Tuning a nanobody against an archaeal LysR-type helix-turn-helix domain

The surface this nanobody covers is part loop and part helix, with aromatic side chains lying among exposed positive charges. It belongs to an archaeal HTH LysR-type domain-containing protein, and the sequence here may be just one domain of it. No affinity measurements back any of this: the structures and the outcomes are all predictions.

Target: MAKLVPRFKIWLENENGEYIIGAGAARILEAIEETNSLKEASKKLGISYKHAWSLIKRAEKAYEIRIVDTRRGGVEKGRTYITSEGRRLLRIFNELQKAVEETVEKKMEELV

Starting nanobody: EVQLVESGGGLVQAGGSLRLSCVASGIDVEFDELAWYRQPPGNERDWVATIFLKSIDYADSVKGRFTVSRDNAKNTLYLQMNSLEPEDTATYYCWDQDNDIWGQGTLVTVSS

The two are predicted to dock like this:
């Protein structure tokens, strides 16, 4: 009999049901925090710069915050820093992901 | 076991239209974050559009000419391409960002 392995997915929306952030955008923000560069973050994650930028801009528009600051020379060439509001959003997502994961694991153990 | 299969590519004259399909198995197109990318001959893959739930984003180069849609009953993602230009010549891929799975691609050639 095959083993059951639960899977789940979370994302956050604003109160109008507009998508803010999911796992993909969270990984991009983590990579920006590590590299201070959207270009290097997108290369690390195997996603195009334009695609990563669109995910960030969607989150900024939907949540009405500034998530990244771009330094001199435009978004494609300047360094990119995560803002304090961006770090807070990332923390919220990561803590929620962890809580759900732990709950799913515990409940699965109880049911089998 | 996740599999994406693109179809609908071909040769079309400039100004023409083409509809690409991406049939999915092992996932539910309704709930995954999906994207269209294209790779022009001799160039890197370039982002075209992303769809997640009700949210659709397009690259600036295709806005107003390309439309993404999906049919949940057929588990299929579509790309309607209108007003095609020779620079739209590329191999088009669908990508499941959640599973990091790419299709094999379908070639679109736009002749002048």
């Amino acid at each position: 009999m095959a083993k059951l392995v639960p899977r789940f997915k979370i994302w956050l929306e604003n109160e109008n049901g507009e998508y803010i952030i999911g796992a993909g955008a969270a990984r991009i923000l983590e990579a920006i925090e590590e590299t201070n560069s959207l270009k290097e973050a997108s290369k690390k994650l195997g996603i195009s710069y334009k695609h990563a930028w669109s995910l960030i801009k969607r989150a900024e528009k939907a949540y009405e915050i500034r998530i990244v600051d771009t330094r001199r020379g435009g978004v494609e060439k300047g360094r990119t820093y995560i803002t304090s509001e961006g770090r807070r959003l990332l923390r919220i997502f990561n803590e929620l992901q962890k809580a759900v994961e732990e709950t799913v694991e515990k409940k699965m153990e109880e049911l089998v | 076991e996740v599999q994406l299969v693109e179809s609908g590519g071909g040769l079309v004259q400039a100004g023409g239209s083409l509809r690409l399909s991406c049939v999915a198995s092992g996932i539910d197109v309704e709930f995954d974050e999906l994207a269209w990318y294209r790779q022009p001959p001799g160039n890197e893959r370039d982002w075209v559009a992303t769809i997640f739930l009700k949210s659709i984003d397009y690259a600036d180069s295709v806005k107003g000419r390309f439309t993404v849609s999906r049919d949940n009953a057929k588990n299929t993602l579509y790309l309607q391409m209108n007003s095609l230009e020779p620079e739209d010549t590329a191999t088009y891929y669908c990508w499941d960002q959640d599973n990091d799975i790419w299709g094999q691609g379908t070639l679109v050639t736009v002749s002048s």

Numbering runs sequentially along each chain, not by an antibody scheme. The target's loops present Lys9, Trp11 and Tyr19, and its helices present Lys50, His51 and Arg58. Each design mutates the running best nanobody and is compared with it.

Design 1. A35T changes a CDR1 alanine that only grazes target His51. Predicted binding is unchanged. Threonine packs against the histidine, but binder Trp95 stops doing so, which may make this an even trade. The starting sequence remains the running best.

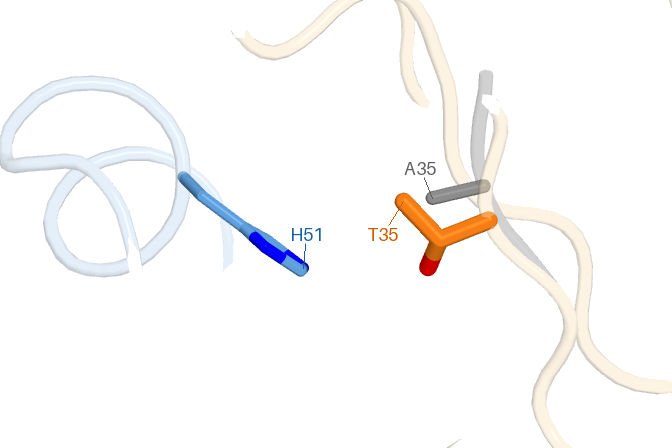
A35T beside target His51, with the old side chain in gray, the new one in orange and the target in blue. Each close-up shows one of several predicted models, with close polar atoms joined by dashes; only those that persist from model to model count as bonds in the text.

Design 2. L53P replaces a CDR2 leucine resting on target Trp11. This is predicted to bind better and is carried forward. Proline touches both Trp11 and Tyr19 on the target. Binder Phe52 shifts from target Lys9 and Trp11 to Leu55 and Arg58, and binder Asp32 gains a salt bridge to Lys9. Proline restricts the backbone, so it may settle the loop into a better fit.

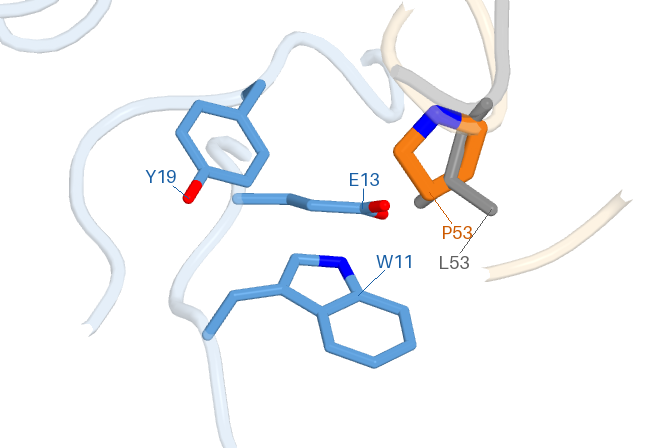
L53P with target Trp11, Glu13 and Tyr19.

Design 3. S55N alters a CDR2 serine that hydrogen bonds to target Arg58. The modelled interaction gets stronger, and this becomes the running best. Asparagine keeps that bond, packs on the arginine and hydrogen bonds to the backbone of target Tyr19. Its amide seems to have the reach to link the target's loop and helix.

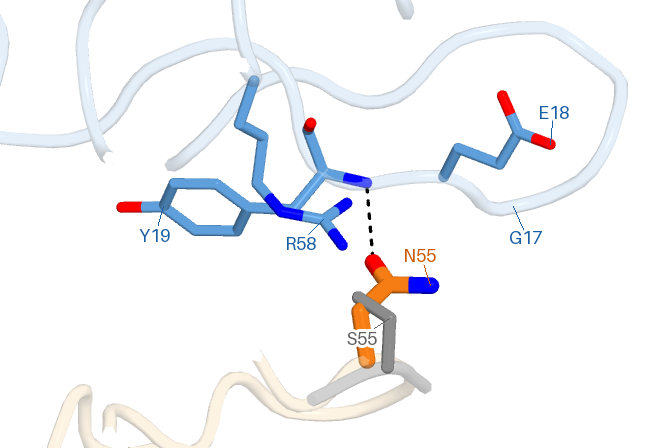
S55N with target Gly17, Glu18, Tyr19 and Arg58.

Design 4. F31D swaps out a CDR1 phenylalanine that lies against target Trp11 and makes a backbone hydrogen bond to target Lys9. The mutation is predicted to be tolerated, with no gain, so it is not kept. Aspartate retains the backbone bond and loses the packing, suggesting that the ring contributes little.

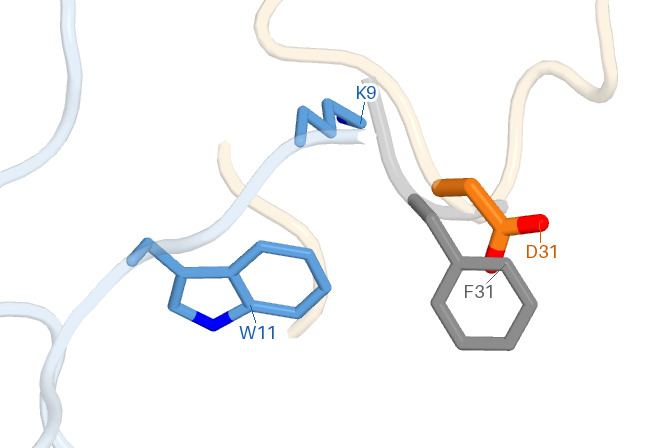
F31D with target Lys9 and Trp11.

Design 5. T50I changes the CDR2 threonine that hydrogen bonds to target His51. It ranks far worse. Isoleucine packs on the histidine but has no hydroxyl to bond with it. Binder Gln97 picks up a hydrogen bond to His51, while binder Pro53 and Lys54 lose their packing on target Tyr19 and Gly17. Extra bulk and lost polarity could both be responsible.

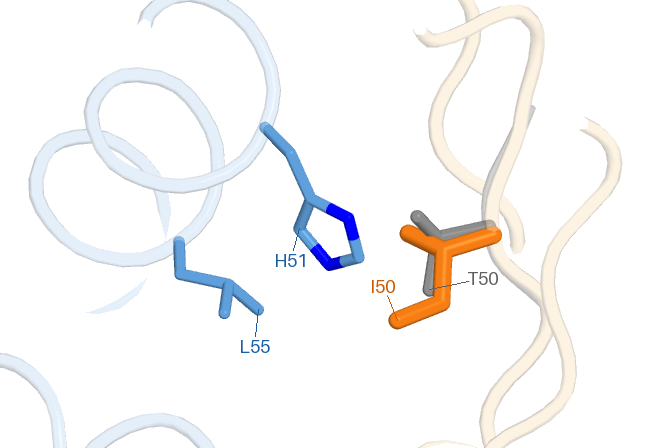
T50I with target His51 and Leu55.

Design 6. E33Y replaces a CDR1 glutamate hydrogen bonded to target Tyr19. Predicted binding is sharply reduced, and the nanobody can no longer be placed reliably. There are no new contacts to read, but a bulky, neutral ring may be a poor fit for this acid's position.

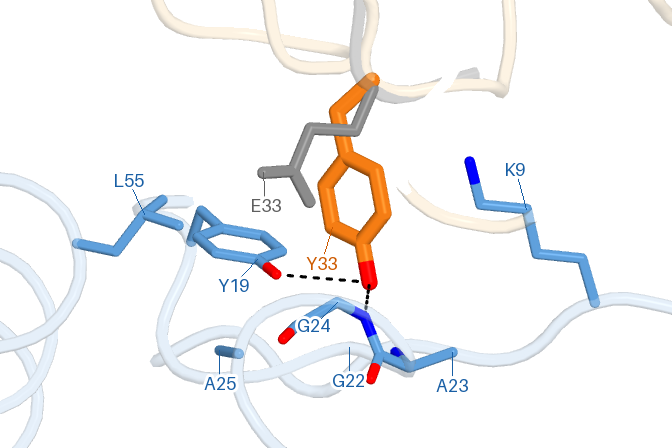
E33Y with target Lys9, Tyr19, Gly22, Ala23, Gly24, Ala25 and Leu55.

Design 7. T50K, F52W and D98N come together. Binder Thr50 bonds to target His51, Phe52 packs on target Tyr19, Leu55 and Arg58, and Asp98 pairs with target Lys9. The set is predicted to be very damaging, leaving no trustworthy complex. Added bulk and a more positive charge facing a basic surface are plausible causes, but the mutations cannot be separated.

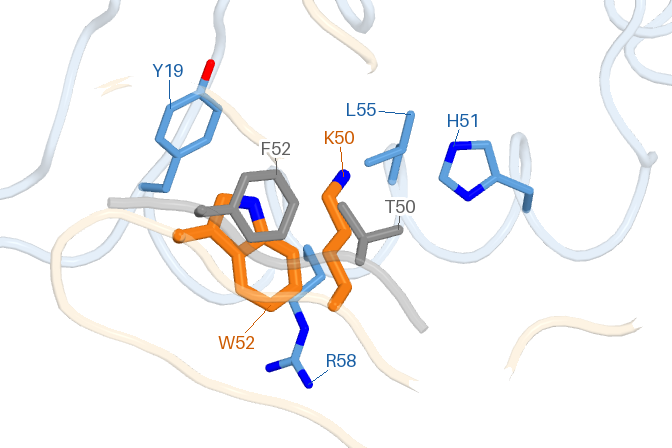
F52W and T50K with target Tyr19, His51, Leu55 and Arg58.

Design 8. F31V, P53F and K54L change the binder residues facing the target's loop: Phe31 at Lys9 and Trp11, Pro53 on Trp11 and Tyr19, and Lys54, which touches Gly17 and forms a salt bridge with Glu13. The design is predicted to bind much worse, and its docking is uncertain. Losing the proline's constraint or the charge pair could each contribute.

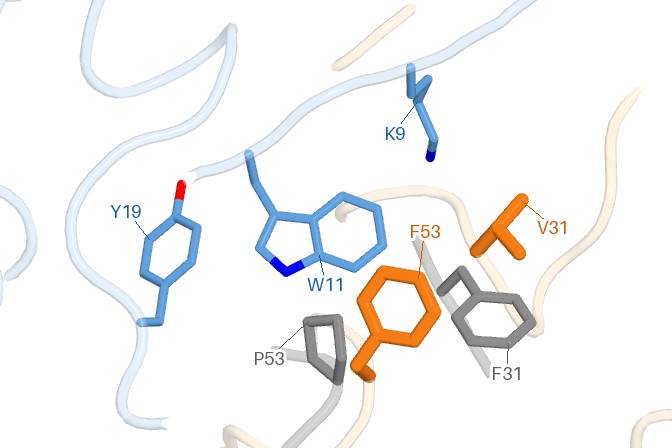
F31V and P53F with target Lys9, Trp11 and Tyr19.

Design 9. F52E puts an acid in place of the CDR2 ring that sits against target Tyr19, Leu55 and Arg58. The modelled interaction gets far weaker, with no dependable binding mode. Even with an arginine nearby, this spot probably needs nonpolar packing, and a partly buried carboxylate would be costly.

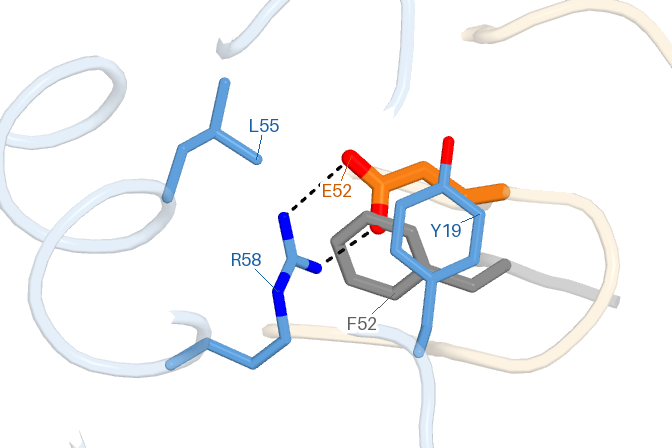
F52E with target Tyr19, Leu55 and Arg58.

Design 10. F31I, F52S and P53S replace the binder rings that between them cover target Trp11, Tyr19, Leu55 and Arg58. The combination ranks far worse and yields no convincing arrangement of the two proteins. Serines would offer less packing surface and a looser CDR2, though no single mutation can be blamed.

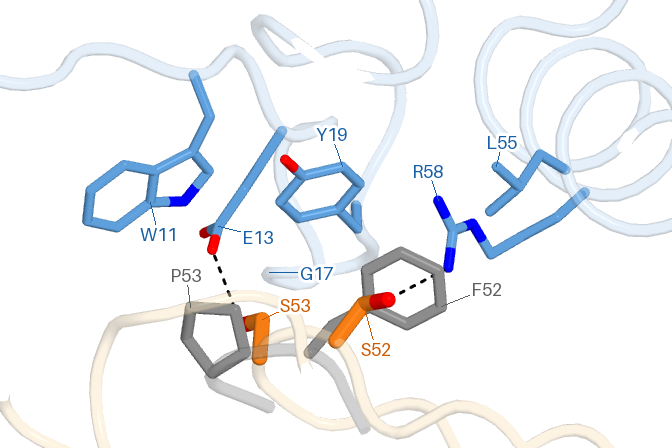
F52S and P53S with target Trp11, Glu13, Gly17, Tyr19, Leu55 and Arg58.

Design 11. D32Y, T50N and Q97D touch every CDR. Binder Asp32 pairs with target Lys9, Thr50 bonds to target His51, and Gln97 packs on target Gly24 with a backbone hydrogen bond to Arg27. Predicted binding is greatly reduced. The new Tyr32 only packs on Lys9, but Asn50 still bonds to His51 and Asp97 adds a salt bridge to Arg27. These reasonable-looking contacts do not explain so large a drop.

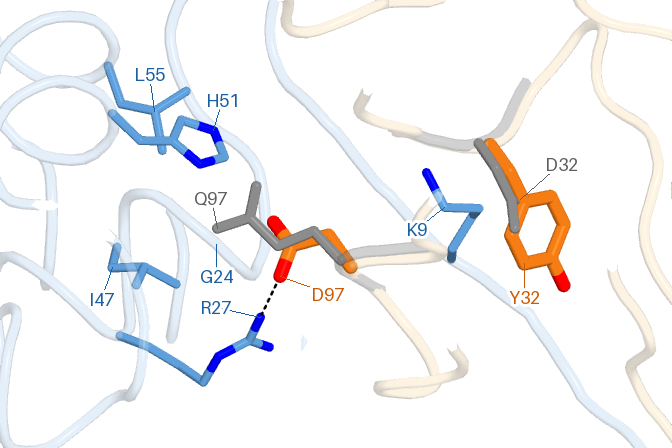
Q97D and D32Y with target Lys9, Gly24, Arg27, Ile47, His51 and Leu55.

Design 12. D32F, F52W and D57I alter the binder acids paired with target Lys9 and Arg58, plus the ring on target Tyr19, Leu55 and Arg58. This is predicted to bind far worse, and no placement is credible. The missing salt bridges are a likely factor, so tryptophan cannot be judged on its own.

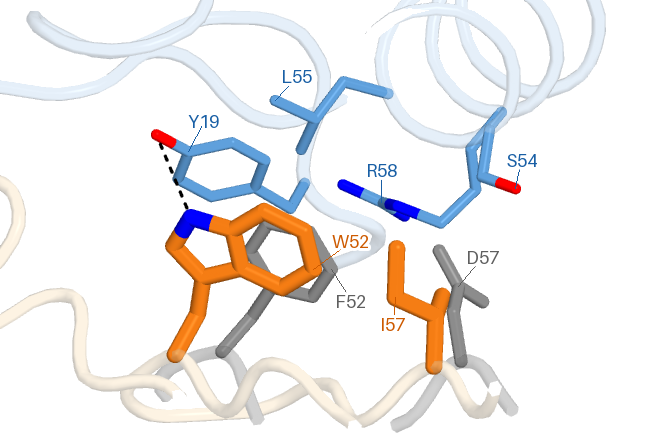
F52W and D57I with target Tyr19, Ser54, Leu55 and Arg58.

Design 13. V29I, K54R and Q97M are combined. Binder Val29 has no lasting target contact, Lys54 meets target Glu13 and Gly17, and Gln97 meets target Gly24 and Arg27. Predicted binding is improved, and all three join the running best. Ile29 stays off the target, Arg54 preserves the Glu13 salt bridge, and Met97 keeps the backbone bond to Arg27 while packing on target His51. Binder Trp95 leaves His51, and binder Phe31 loses its bond to target Lys9. Methionine's flexible, nonpolar chain may suit the histidine, but the credit belongs to the set.

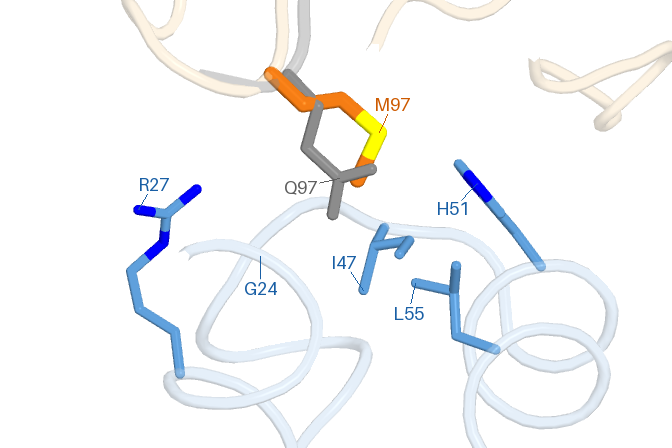
Q97M with target Gly24, Arg27, Ile47, His51 and Leu55.

Design 14. D32F, R54I and D57Y replace binder side chains that form salt bridges with target Lys9, Glu13 and Arg58, respectively. The design ranks far worse, with no reliable docked structure. None of the replacements is charged, which suggests that these pairings matter at least collectively.

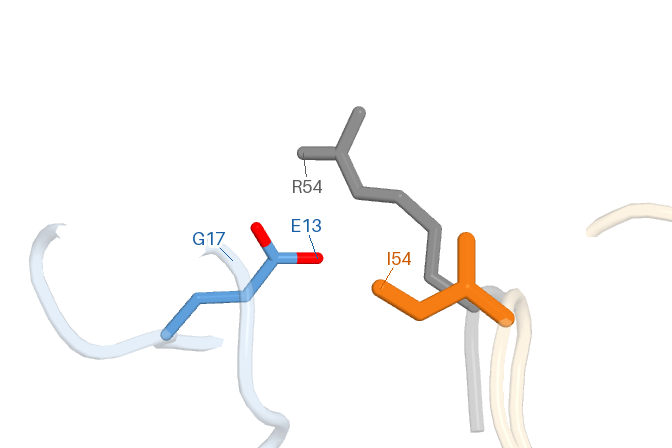
R54I with target Glu13 and Gly17.

Design 15. F31D returns, now in a binder whose Phe31 only packs on target Trp11. Predicted binding stays about level, and the running best stands. Aspartate touches Trp11 too, and both it and binder Glu30 make backbone hydrogen bonds to target Lys9. Here again the aromatic ring looks dispensable.

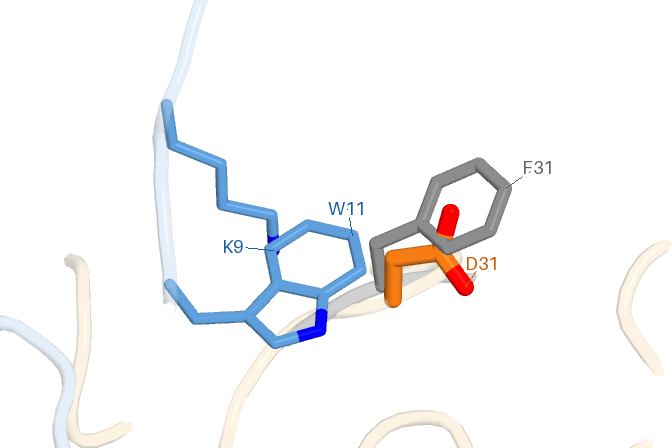
F31D with target Lys9 and Trp11.

Design 16. F31V, N55Q and D57K are next. Binder Phe31 rests on target Trp11, Asn55 packs on target Glu18 and Arg58 while bonding to the Tyr19 backbone, and Asp57 pairs with Arg58. Together they are predicted to be highly damaging. Val31 packs on target Lys9 and Trp11, Gln55 bonds to Arg58 but lets go of Tyr19, and Lys57 bonds to target Ser54. Charge reversal beside the arginine and the lost backbone bond are both suspects.

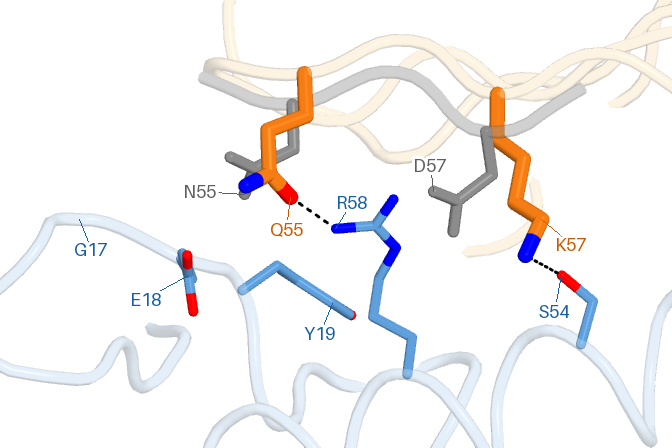
N55Q and D57K with target Gly17, Glu18, Tyr19, Ser54 and Arg58.

Design 17. D32E lengthens the acid paired with target Lys9, while P53L and N55S restore the starting residues where proline covers target Trp11 and Tyr19 and asparagine links Tyr19 to Arg58. The modelled interaction gets weaker. Binder Glu32 hardly reaches Lys9, Leu53 touches only Trp11, and Ser55 lacks the Tyr19 backbone bond. Binder Phe52 slides back toward Lys9 and Trp11. This fits an undoing of the earlier gains, with the share due to D32E unclear.

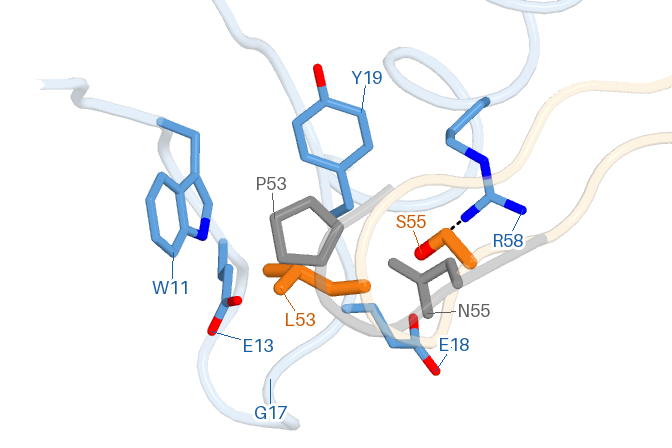
N55S and P53L with target Trp11, Glu13, Gly17, Glu18, Tyr19 and Arg58.

Design 18. P53V changes only the proline on target Trp11 and Tyr19. It is predicted to bind much worse. Valine keeps Trp11 but misses Tyr19, binder Glu33 loses its bond to Tyr19, and binder Phe52 leaves target Leu55 and Arg58 for Trp11. Leucine gives a similar Phe52 shift, so proline probably helps through loop shape more than hydrophobicity.

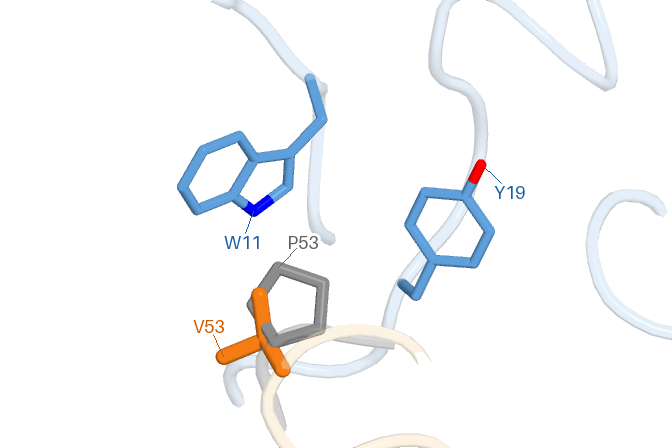
P53V with target Trp11 and Tyr19.

Design 19. E33D shortens the acid that hydrogen bonds to target Tyr19. Predicted binding is essentially unchanged, and the mutation is not adopted. Aspartate keeps the bond, packs on the tyrosine and adds a salt bridge to target Lys9. The extra contacts bring no evident benefit, but either acid appears to serve.

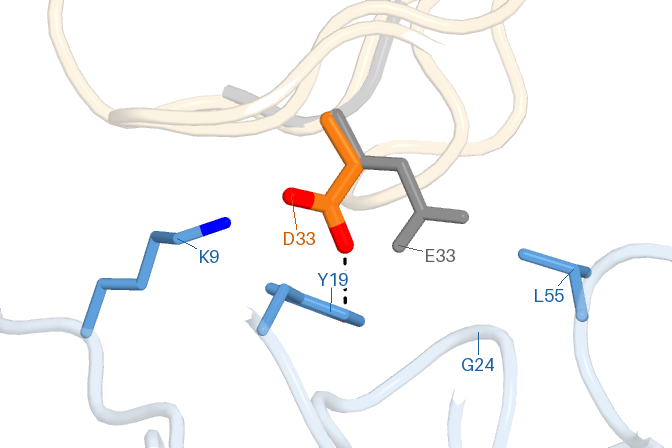
E33D with target Lys9, Tyr19, Gly24 and Leu55.

The overall best is design 13, which carries V29I, L53P, K54R, S55N and Q97M and is predicted to bind far better than the starting nanobody.

Final sequence: EVQLVESGGGLVQAGGSLRLSCVASGIDIEFDELAWYRQPPGNERDWVATIFPRNIDYADSVKGRFTVSRDNAKNTLYLQMNSLEPEDTATYYCWDMDNDIWGQGTLVTVSS

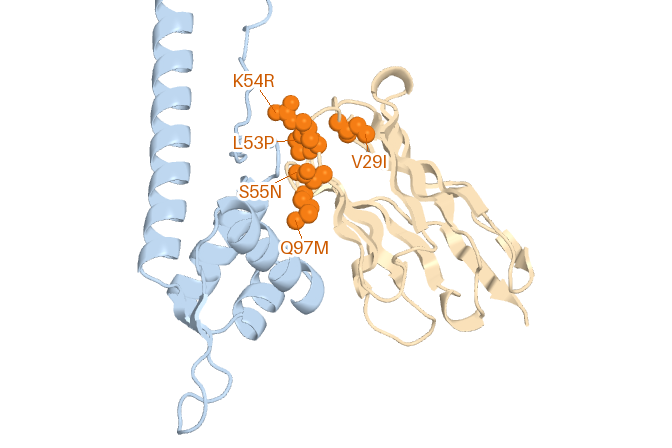
The final complex, with the target in pale blue, the binder in pale orange and side chains that differ from the start as orange spheres.

The predictions favor a closely fitted CDR2: phenylalanine at 52 against target Tyr19, Leu55 and Arg58, proline at 53 over target Trp11 and Tyr19, and asparagine at 55 reaching the Tyr19 backbone. They also favor a small hydroxyl side chain at binder 50 for target His51, and either acid at binder 33 for Tyr19.

Around that core, the favored design matches charges, with Asp32 and Asp98 facing target Lys9, Asp57 facing target Arg58, and Arg54 facing target Glu13. The support for these, and for Met97 on His51, comes only from combined mutations. Framework Tyr37, Asp46 and Trp47, along with Trp95 in CDR3, cover the target from Ile47 to Ser54 but are never varied. Binder positions 31 and 35 allow some latitude.

On these predictions, avoid tyrosine at binder 33, isoleucine at 50, an acid at 52, giving up the proline at 53, and trading several salt bridges for hydrophobic bulk.